Substitutions in an antibody Fv against a bacterial monooxygenase

The target is an antibiotic biosynthesis monooxygenase from bacteria, and the sequence used may be a single domain of it. The site spans helices and loops, with many acidic side chains set among hydrophobic ones.

Target sequence: MIARRWHGIVPRPKAEAYRQLMLDVAIPDYRSVPGNRGAWCLHRESEGMVHFEMLTFWDDLAAIEAFAGTPVDAAKYYEFDADFLIEKEPHVLHFEVSEAK

Starting antibody Fv: VH: EVQLVQSGAEVKKPGSSVKVSCKASGGKNRFDTDSWVRQAPGQGLEWMGAIFTTFWFPNYAQKFQGRVTITADESTSTAYMELSSLRSEDTAVYYCARNDFTRRRARYWGQGTLVTVSS VL: NFMLTQPHSVSESPGKTVTISCTRSSGEFDKMYRQWYQQRPGSAPTTVIYEYDKRSSGVPDRFSGSIDSSSNSASLTISGLKTEDEADYYCQSPGFFGPTYIFGGGTKLTVL

Computed backbone of the complex, before any changes:
Amino acid sequence: MIARRWHGIVPRPKAEAYRQLMLDVAIPDYRSVPGNRGAWCLHRESEGMVHFEMLTFWDDLAAIEAFAGTPVDAAKYYEFDADFLIEKEPHVLHFEVSEAK
Amino acid sequence: EVQLVQSGAEVKKPGSSVKVSCKASGGKNRFDTDSWVRQAPGQGLEWMGAIFTTFWFPNYAQKFQGRVTITADESTSTAYMELSSLRSEDTAVYYCARNDFTRRRARYWGQGTLVTVSS
Amino acid sequence: NFMLTQPHSVSESPGKTVTISCTRSSGEFDKMYRQWYQQRPGSAPTTVIYEYDKRSSGVPDRFSGSIDSSSNSASLTISGLKTEDEADYYCQSPGFFGPTYIFGGGTKLTVL
């Protein structure tokens, strides 16, 4: 199982609208892809900005490639992201997942 | 099937302001964005700014910050772009465009409004 | 931010295929959407391709969009060229920093 982590920064006045878009558009989109195992929208305020982290879990890299295309570590953006994000980070991180039993 | 109808052409003097309207027909959505793009004669397209109609926050291109005001009236389904301190280089056709991010559809364009700035 | 470079003009005969390129001037390949607009003389732009490769309603399937990571570019391909395809074509991307949208310089398509 592989975790994919995306990070973005939104000015505080835009954060609630962005959170709703993550829940109403992004999460359903992630969850619709075969091989997705979960999707969470994490957010914290720091210095008048809100940091969003979209944490998604996938069976393998092939499932991520079906969502994000190649190269798999390139960040994928919605058109609306331009209205919210202070910048578009070009890459995401992938993690191998170890679970405690 | 959204249609965007803009206000008519205007002739303005330098230093004045212009306010262009853009009325949408058809449905509206919570995440509709009304964008403004201009095209000077013989030139390409230039993004000016946008507004989310439901969340009421505008975004402006840095070049126009301080001179442009973008607003919307949900009751009439009409967006407005006001450009102040007009100069001759502001002579252009001004377009509105609408996108619905939740339906992930193609952007719709208004017919354009010619604004001529001459002394 | 970056620039989107398009050829100034392209021409081709009716029935042939043309490809219009849209290349990011610098930086790493990105997955921000590339969209394509058609503008006939004296008319407003219309969207022909959105989200890289999706055709707008009413656009014939001879129009197609693609992206290529190796050249950091997007392409609009028009097969079976018709005289009514003669227009200016603009590509667009969101900007890298801040709330902005970047247009390519436009390509004049002539159908001879």
């Amino acid at each position: 199982m592989i975790a994919r982590r995306w990070h973005g920064i939104v000015p505080r006045p835009k954060a609630e609208a962005y959170r709703q878009l993550m829940l109403d558009v992004a999460i359903p989109d992630y969850r619709s892809v075969p091989g997705n195992r979960g999707a969470w929208c994490l957010h914290r305020e720091s210095e008048g900005m809100v940091h969003f982290e979209m944490l998604t879990f996938w069976d393998d890299l092939a499932a991520i490639e079906a969502f994000a295309g190649t190269p798999v570590d390139a960040a994928k953006y919605y058109e609306f992201d331009a209205d919210f994000l202070i910048e578009k980070e070009p890459h995401v991180l992938h993690f191998e997942v170890s679970e405690a039993k | 099937e959204v249609q965007l109808v803009q206000s008519g052409a205007e002739v303005k003097k330098p230093g004045s302001s212009v306010k262009v309207s853009c009325k949408a027909s058809g449905g509206k959505n919570r995440f509709d964005t009304d964008s403004w793009v201009r095209q000077a004669p013989g030139q390409g397209l230039e993004w000016m700014g946008a507004i989310f109609t439901t969340f009421w926050f505008p975004n402006y291109a840095q070049k126009f910050q301080g001179r442009v005001t973008i607003t919307a009236d949900e009751s009439t389904s009409t967006a407005y772009m006001e450009l102040s301190s007009l100069r001759s280089e502001d002579t252009a056709v001004y377009y509105c465009a609408r996108n619905d991010f939740t339906r992930r559809r193609a952007r719709y364009w208004g017919q354009g409004t010619l604004v001529t700035v001459s002394s | 931010n970056f620039m989107l470079t398009q050829p100034h003009s392209v021409s081709e005969s009716p029935g042939k295929t043309v490809t219009i390129s849209c290349t990011r001037s610098s930086g790493e390949f990105d997955k921000m959407y590339r969209q394509w607009y058609q503008q006939r003389p004296g008319s407003a732009p219309t969207t022909v391709i959105y989200e890289y490769d999706k055709r707008s309603s009413g656009v014939p399937d001879r129009f197609s969009g693609s992206i290529d990571s190796s050249s950091n570019s997007a392409s609009l391909t028009i097969s079976g060229l018709k005289t009514e395809d003669e227009a200016d074509y603009y590509c667009q991307s969101p900007g890298f920093f801040g709330p902005t949208y970047i247009f390519g310089g436009g390509t004049k398509l002539t159908v001879l």

Nothing here is measured in an experiment; all structures and binding effects are computed predictions. Numbering runs sequentially along each chain and follows no antibody scheme. Binder residues are marked heavy or light, and all others belong to the target.

In the starting model, the heavy chain covers the helical stretch from K14 to D29, along with F80 and F84. The light chain follows the loops around A74 and K88, and both chains reach the acids E79 and D83. Each round alters the parent, meaning the best design so far, and is judged against it.

Round 1 makes heavy R107→S, which is predicted to be strongly affinity-reducing. In the parent, this CDR-H3 arginine forms a salt bridge with E79. The variant has no reliable pose, but serine is short and neutral, so the lost charge pairing is the likely cause. The parent stays.

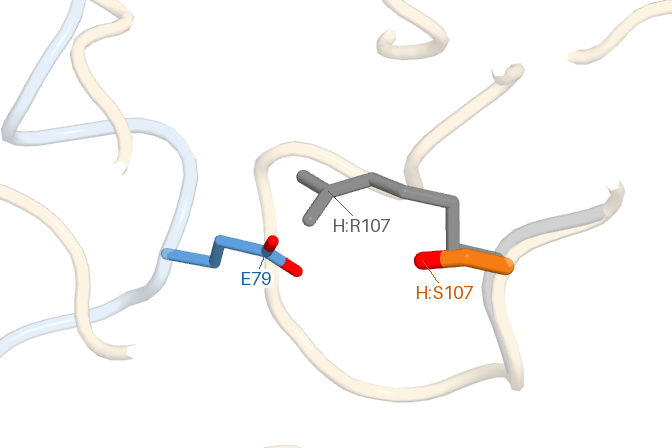
Heavy R107→S near E79, laid onto the parent's pose, with the old side chain gray, the new one orange and the target's residues blue. These views use one predicted model apiece and draw its polar contacts as dashes; only those that persist from model to model count as bonds in the text.

Round 2 makes light E28→H / light G95→W, and the pair pushes predicted binding sharply downward. Light E28 in CDR-L1 hydrogen-bonds to H91 and rests against it, while the backbone of light G95 in CDR-L3 bonds to K88. The variant cannot be placed with confidence. Tryptophan may crowd that close backbone approach, though either substitution could be responsible, and neither is kept.

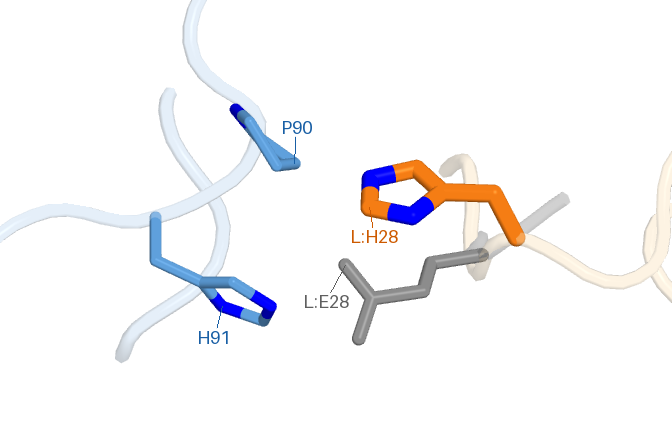
Light E28→H laid onto the parent's pose, beside P90 and H91.

In round 3, modeling suggests that upon light F96→P / light F97→L the binder gains affinity. In CDR-L3, light P96 keeps the backbone-to-backbone hydrogen bond with K88 but gives up the phenylalanine's packing against K88 and P90. Light L97 lies against E87 as its predecessor does. Elsewhere, heavy F31 reaches A17, light Y52 replaces light K31 against K76, and light Y101 loses its bond to the E79 backbone.

This part of the loop seems to depend more on its backbone than on aromatic bulk. Proline may stiffen it in a useful shape, but the effects of the two substitutions cannot be separated. Both pass into the new parent.

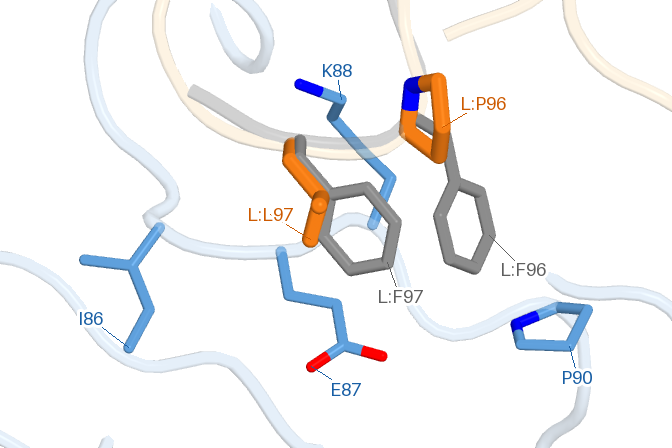
Light F96→P / light F97→L with I86, E87, K88 and P90.

Round 4 pairs heavy F101→P / light E28→D, and the prediction is highly unfavorable. Heavy F101 in CDR-H3 sits against E79 and F80, whereas light E28 only grazes P90 and H91 in this parent. No dependable complex emerges. Proline removes the ring and may distort the loop, although the shorter acid could also matter. The pair is dropped.

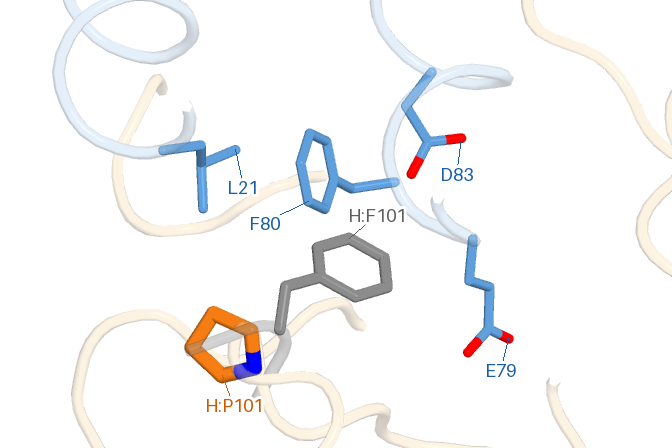
Heavy F101→P laid onto the parent's pose, among L21, E79, F80 and D83.

Round 5, light Y33→R, is classed by prediction as strongly affinity-reducing. This CDR-L1 tyrosine lies against Y78 and E79 and hydrogen-bonds to the E79 backbone. The variant's placement is uncertain, but a positive charge near the acid apparently cannot replace the fit of the ring and its hydroxyl. Tyrosine stays.

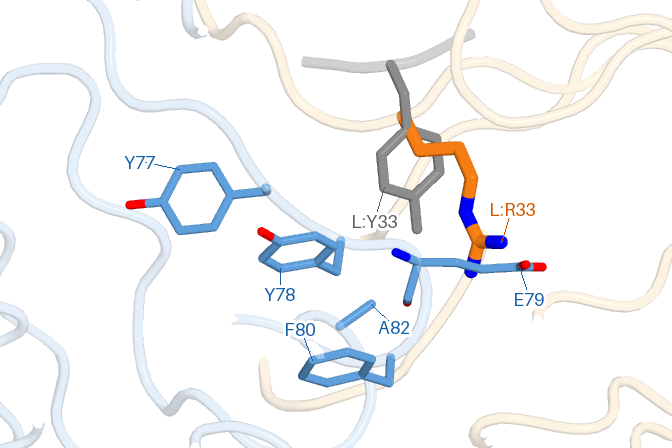
Light Y33→R laid onto the parent's pose, near Y77, Y78 and E79.

In round 6, light P94→N sends computed binding far downward. This CDR-L3 proline only brushes A82 and K88, and the variant has no trustworthy pose, so contacts do not explain the loss. Proline restricts the backbone and may position the neighboring residues that bond to K88. It is retained.

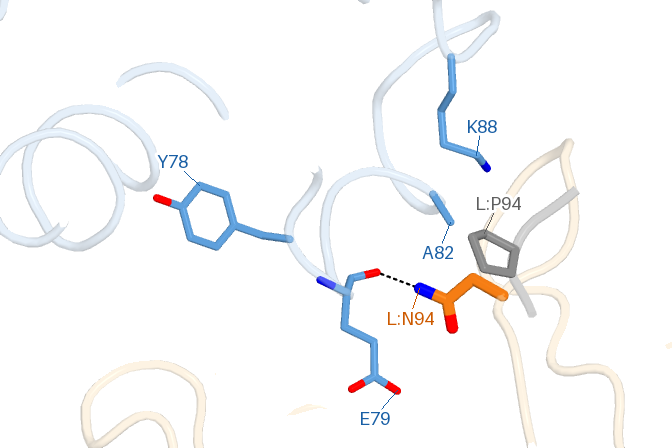
Light P94→N with Y78, E79, A82 and K88.

In round 7, modeling suggests that upon heavy F101→L the binder loses affinity. Leucine keeps the contact with F80 but exchanges E79 for L21. Light P94 gains packing against A82, and light Y101 regains its bond to the E79 backbone. Meanwhile heavy F31 leaves A17, and light Y52 loses both K76 and its bond to the Y77 backbone. A branched hydrophobic side chain can occupy this spot, but the broad ring probably fills it better. The parent keeps phenylalanine.

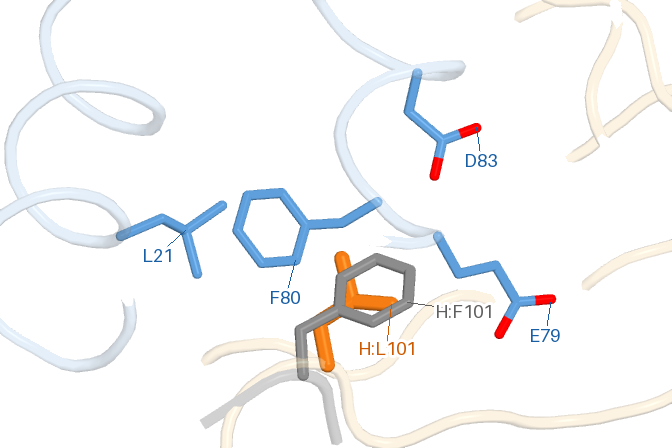
Heavy F101→L among L21, E79, F80 and D83.

Round 8 tests heavy F101→V / light G98→N against the target, with a very unfavorable prediction. Valine offers less surface than the ring that meets E79 and F80. Asparagine adds a side chain where the CDR-L3 backbone hydrogen-bonds to K88 and to the backbone of I86. Either could spoil the fit, and the model settles on no clear arrangement. Neither is carried forward.

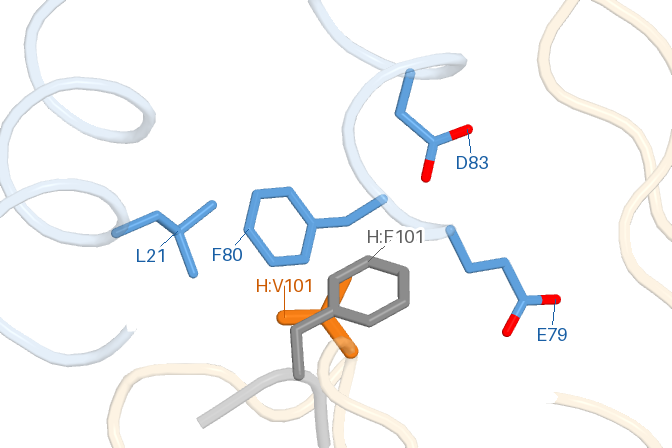
Heavy F101→V among L21, E79, F80 and D83.

Round 9 makes light G98→A alone, and its predicted class is strongly affinity-reducing. Adding just a methyl group where the backbone meets I86 and K88 leaves the binder without a reliable pose. The loop probably needs either the close approach or the unusual backbone angles that glycine permits. Glycine stays.

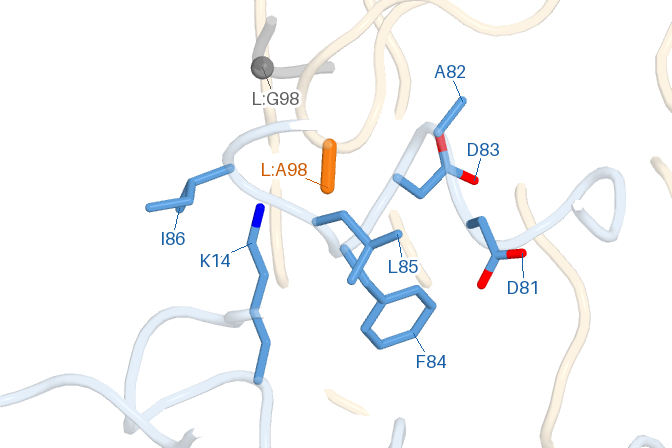
Light G98→A laid onto the parent's pose, near K14 and the stretch from D81 to I86.

In round 10, light M32→R / light P96→F drives expected binding steeply downward. Light M32 in CDR-L1 nestles against Y77 and K88, and light P96 pairs with the K88 backbone. The new contacts cannot be read with confidence. Since phenylalanine makes that same backbone bond in the starting design, suspicion falls on placing arginine beside the positive K88, though this round does not isolate it. The parent is unchanged.

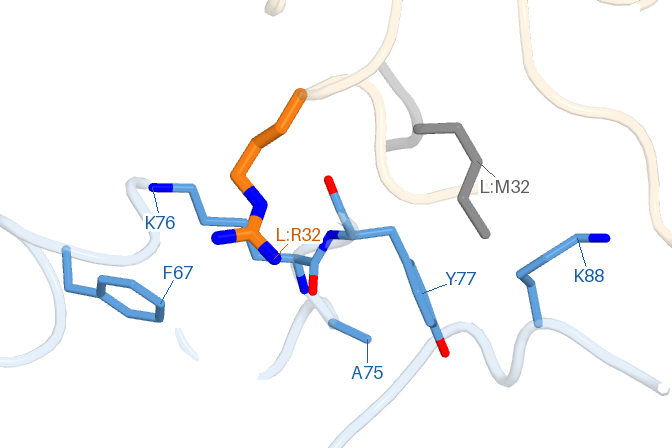
Light M32→R laid onto the parent's pose, near F67, Y77 and K88.

In round 11, modeling suggests that upon heavy R30→K / light Y101→D the binder loses much of its affinity. Heavy R30 in CDR-H1 only skims Q20 in this parent, while light Y101 in CDR-L3 rests on A82 and hydrogen-bonds to D83. No convincing pose results. Aspartate would remove the ring and face another acid, a plausible penalty, but the lysine may contribute too. Both are discarded.

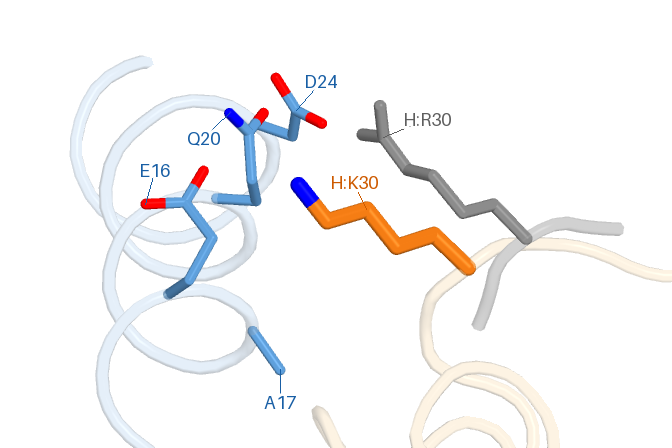
Heavy R30→K laid onto the parent's pose, beside E16, A17, Q20 and D24.

Round 12 makes light Y33→F, which is computed to be highly unfavorable. Phenylalanine retains a ring that could meet Y78 and E79 but lacks the hydroxyl that bonds to the E79 backbone, and the pose becomes uncertain. Together with round 5, this suggests that the position needs a hydrogen-bond donor held in place by a ring. Tyrosine again stays.

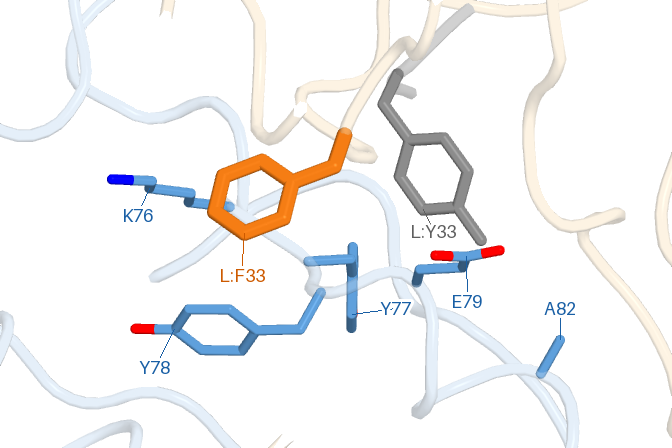
Light Y33→F with Y77, Y78, E79 and A82.

Round 13, light M32→Q, is predicted to be strongly affinity-reducing. Glutamine is about as long as methionine, but its polar amide is presumably a poor partner for the Y77 ring and the hydrocarbon stem of K88. There is no firm pose to confirm this, though a need for nonpolar packing also fits round 10. Methionine is kept.

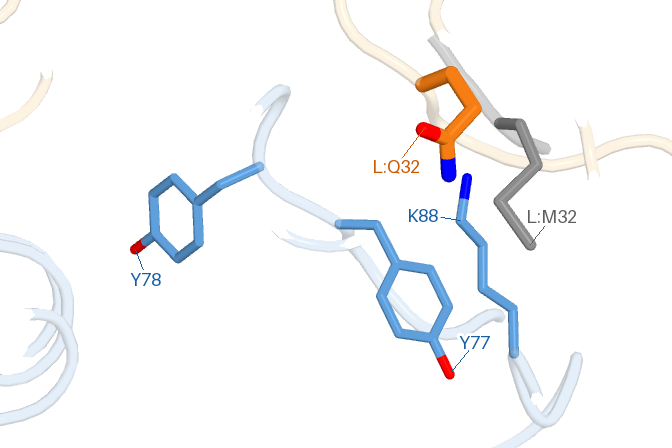
Light M32→Q with Y77, Y78 and K88.

In round 14, heavy T102→Y / light Y101→F pushes modeled binding far downward. Heavy T102 in CDR-H3 lightly touches L21 and V25, where a tyrosine may be too large. Light F101 lacks the hydroxyl that bonds to D83. With the complex poorly defined, the cause could be crowding, the lost bond or both. The parent stands.

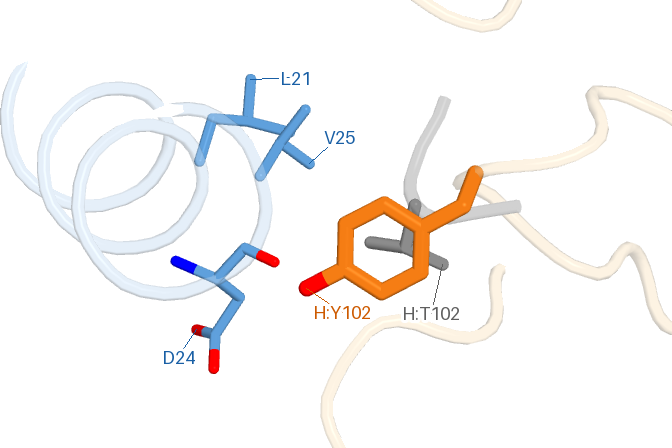
Heavy T102→Y beside L21, D24 and V25.

In round 15, modeling suggests that upon heavy N99→K / light G95→Y the binder suffers a large loss of affinity. In CDR-H3, lysine replaces the hydrogen bond to E79 with a salt bridge and packing. Light Y95, however, loses the backbone bond to K88 and scarcely meets that residue.

The changes spread further. Heavy N59 loses its bonds to K14 and the D83 backbone, and heavy R105 takes over the D29 salt bridge from heavy R104. Light E51 bonds to the E79 backbone but brings its own negative charge close to that acid. A new salt bridge can thus accompany a poorer interface overall. Bulk at light position 95 is a suspect, as in round 2, but is not tested alone. Neither substitution is kept.

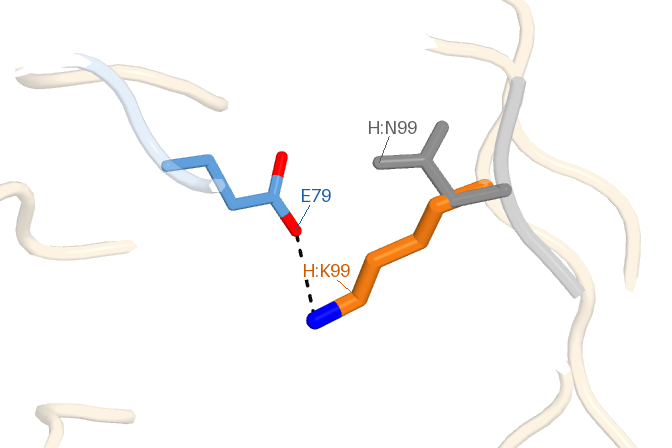
Heavy N99→K beside E79.

Round 16 makes light E28→L, and the predicted effect is very unfavorable. The parent's glutamate makes only glancing contact with P90 and H91, and the variant cannot be reliably positioned, so contacts do not account for the size of the loss. Leucine may simply suit this edge of the site less well than a polar group able to reach H91. Glutamate stays.

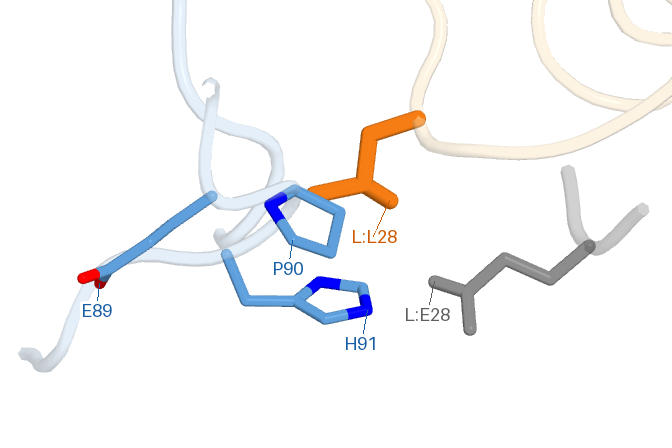
Light E28→L laid onto the parent's pose, near E89, P90 and H91.

Round 17 makes heavy T33→R, which is predicted to be strongly affinity-enhancing. The CDR-H1 threonine hardly reaches D83, whereas arginine lies against it and forms salt bridges with both E79 and D83. Nearby, heavy F31 trades A17 for D24 and V25, and heavy F55 gains packing against Q20. The likely reason for the gain is that a long, positive side chain reaches acids that threonine cannot, without sacrificing an important contact of its own. This variant becomes the parent.

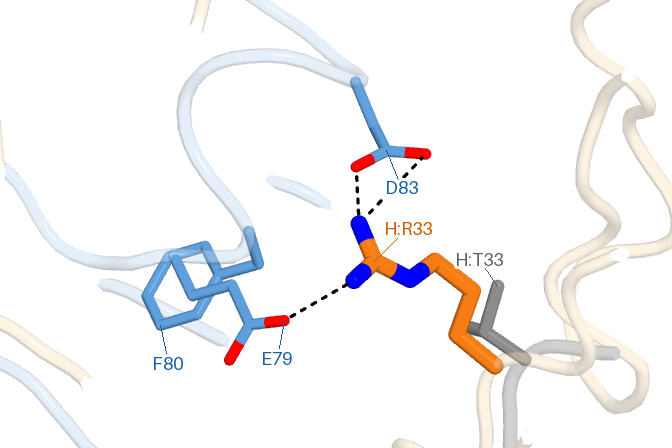
Heavy T33→R with E79, F80 and D83.

The best design overall carries heavy T33→R / light F96→P / light F97→L. It is predicted to bind far better than the start, and its interface is modeled with confidence.

Final sequence: VH: EVQLVQSGAEVKKPGSSVKVSCKASGGKNRFDRDSWVRQAPGQGLEWMGAIFTTFWFPNYAQKFQGRVTITADESTSTAYMELSSLRSEDTAVYYCARNDFTRRRARYWGQGTLVTVSS VL: NFMLTQPHSVSESPGKTVTISCTRSSGEFDKMYRQWYQQRPGSAPTTVIYEYDKRSSGVPDRFSGSIDSSSNSASLTISGLKTEDEADYYCQSPGPLGPTYIFGGGTKLTVL

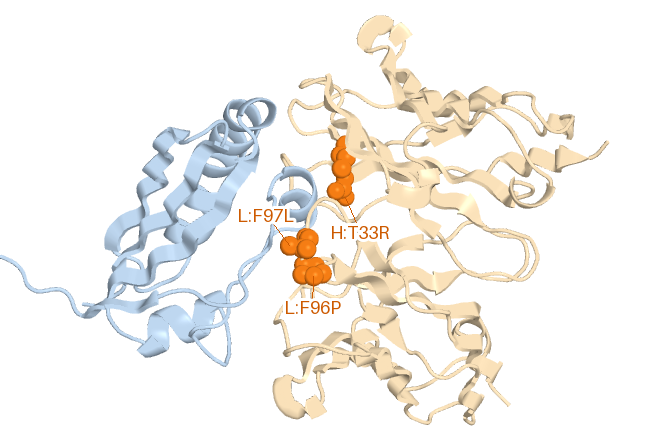
The whole final complex, with the target pale blue, the binder pale orange and the side chains that differ from the start as orange spheres.

Against this target, the predictions favor positive charge and hydrogen-bond donors aimed at the acids. Heavy R33 spans E79 and D83, heavy R107 pairs with E79, and heavy R104 pairs with D29, while heavy N99 and light Q35 add hydrogen bonds to E79. Tyrosines at light 33 and light 101 combine packing with bonds to the E79 backbone and to D83, respectively. For nonpolar contact, the models favor phenylalanine at heavy 101 against F80 and methionine at light 32 against Y77 and K88. Heavy F31, heavy F52, heavy F55 and heavy F57 also cover the helices, though no round varies them.

Along I86 to K88, the predictions favor a closely fitted CDR-L3 backbone, with proline at light 94 and glycine at light 95 and light 98. Proline and leucine together suit light 96 and light 97, and glutamate suits light 28 near H91. The changes to avoid are enlarging those glycines, stripping the tyrosine hydroxyls, shrinking heavy F101, making light 32 polar, and removing positive charge from beside E79.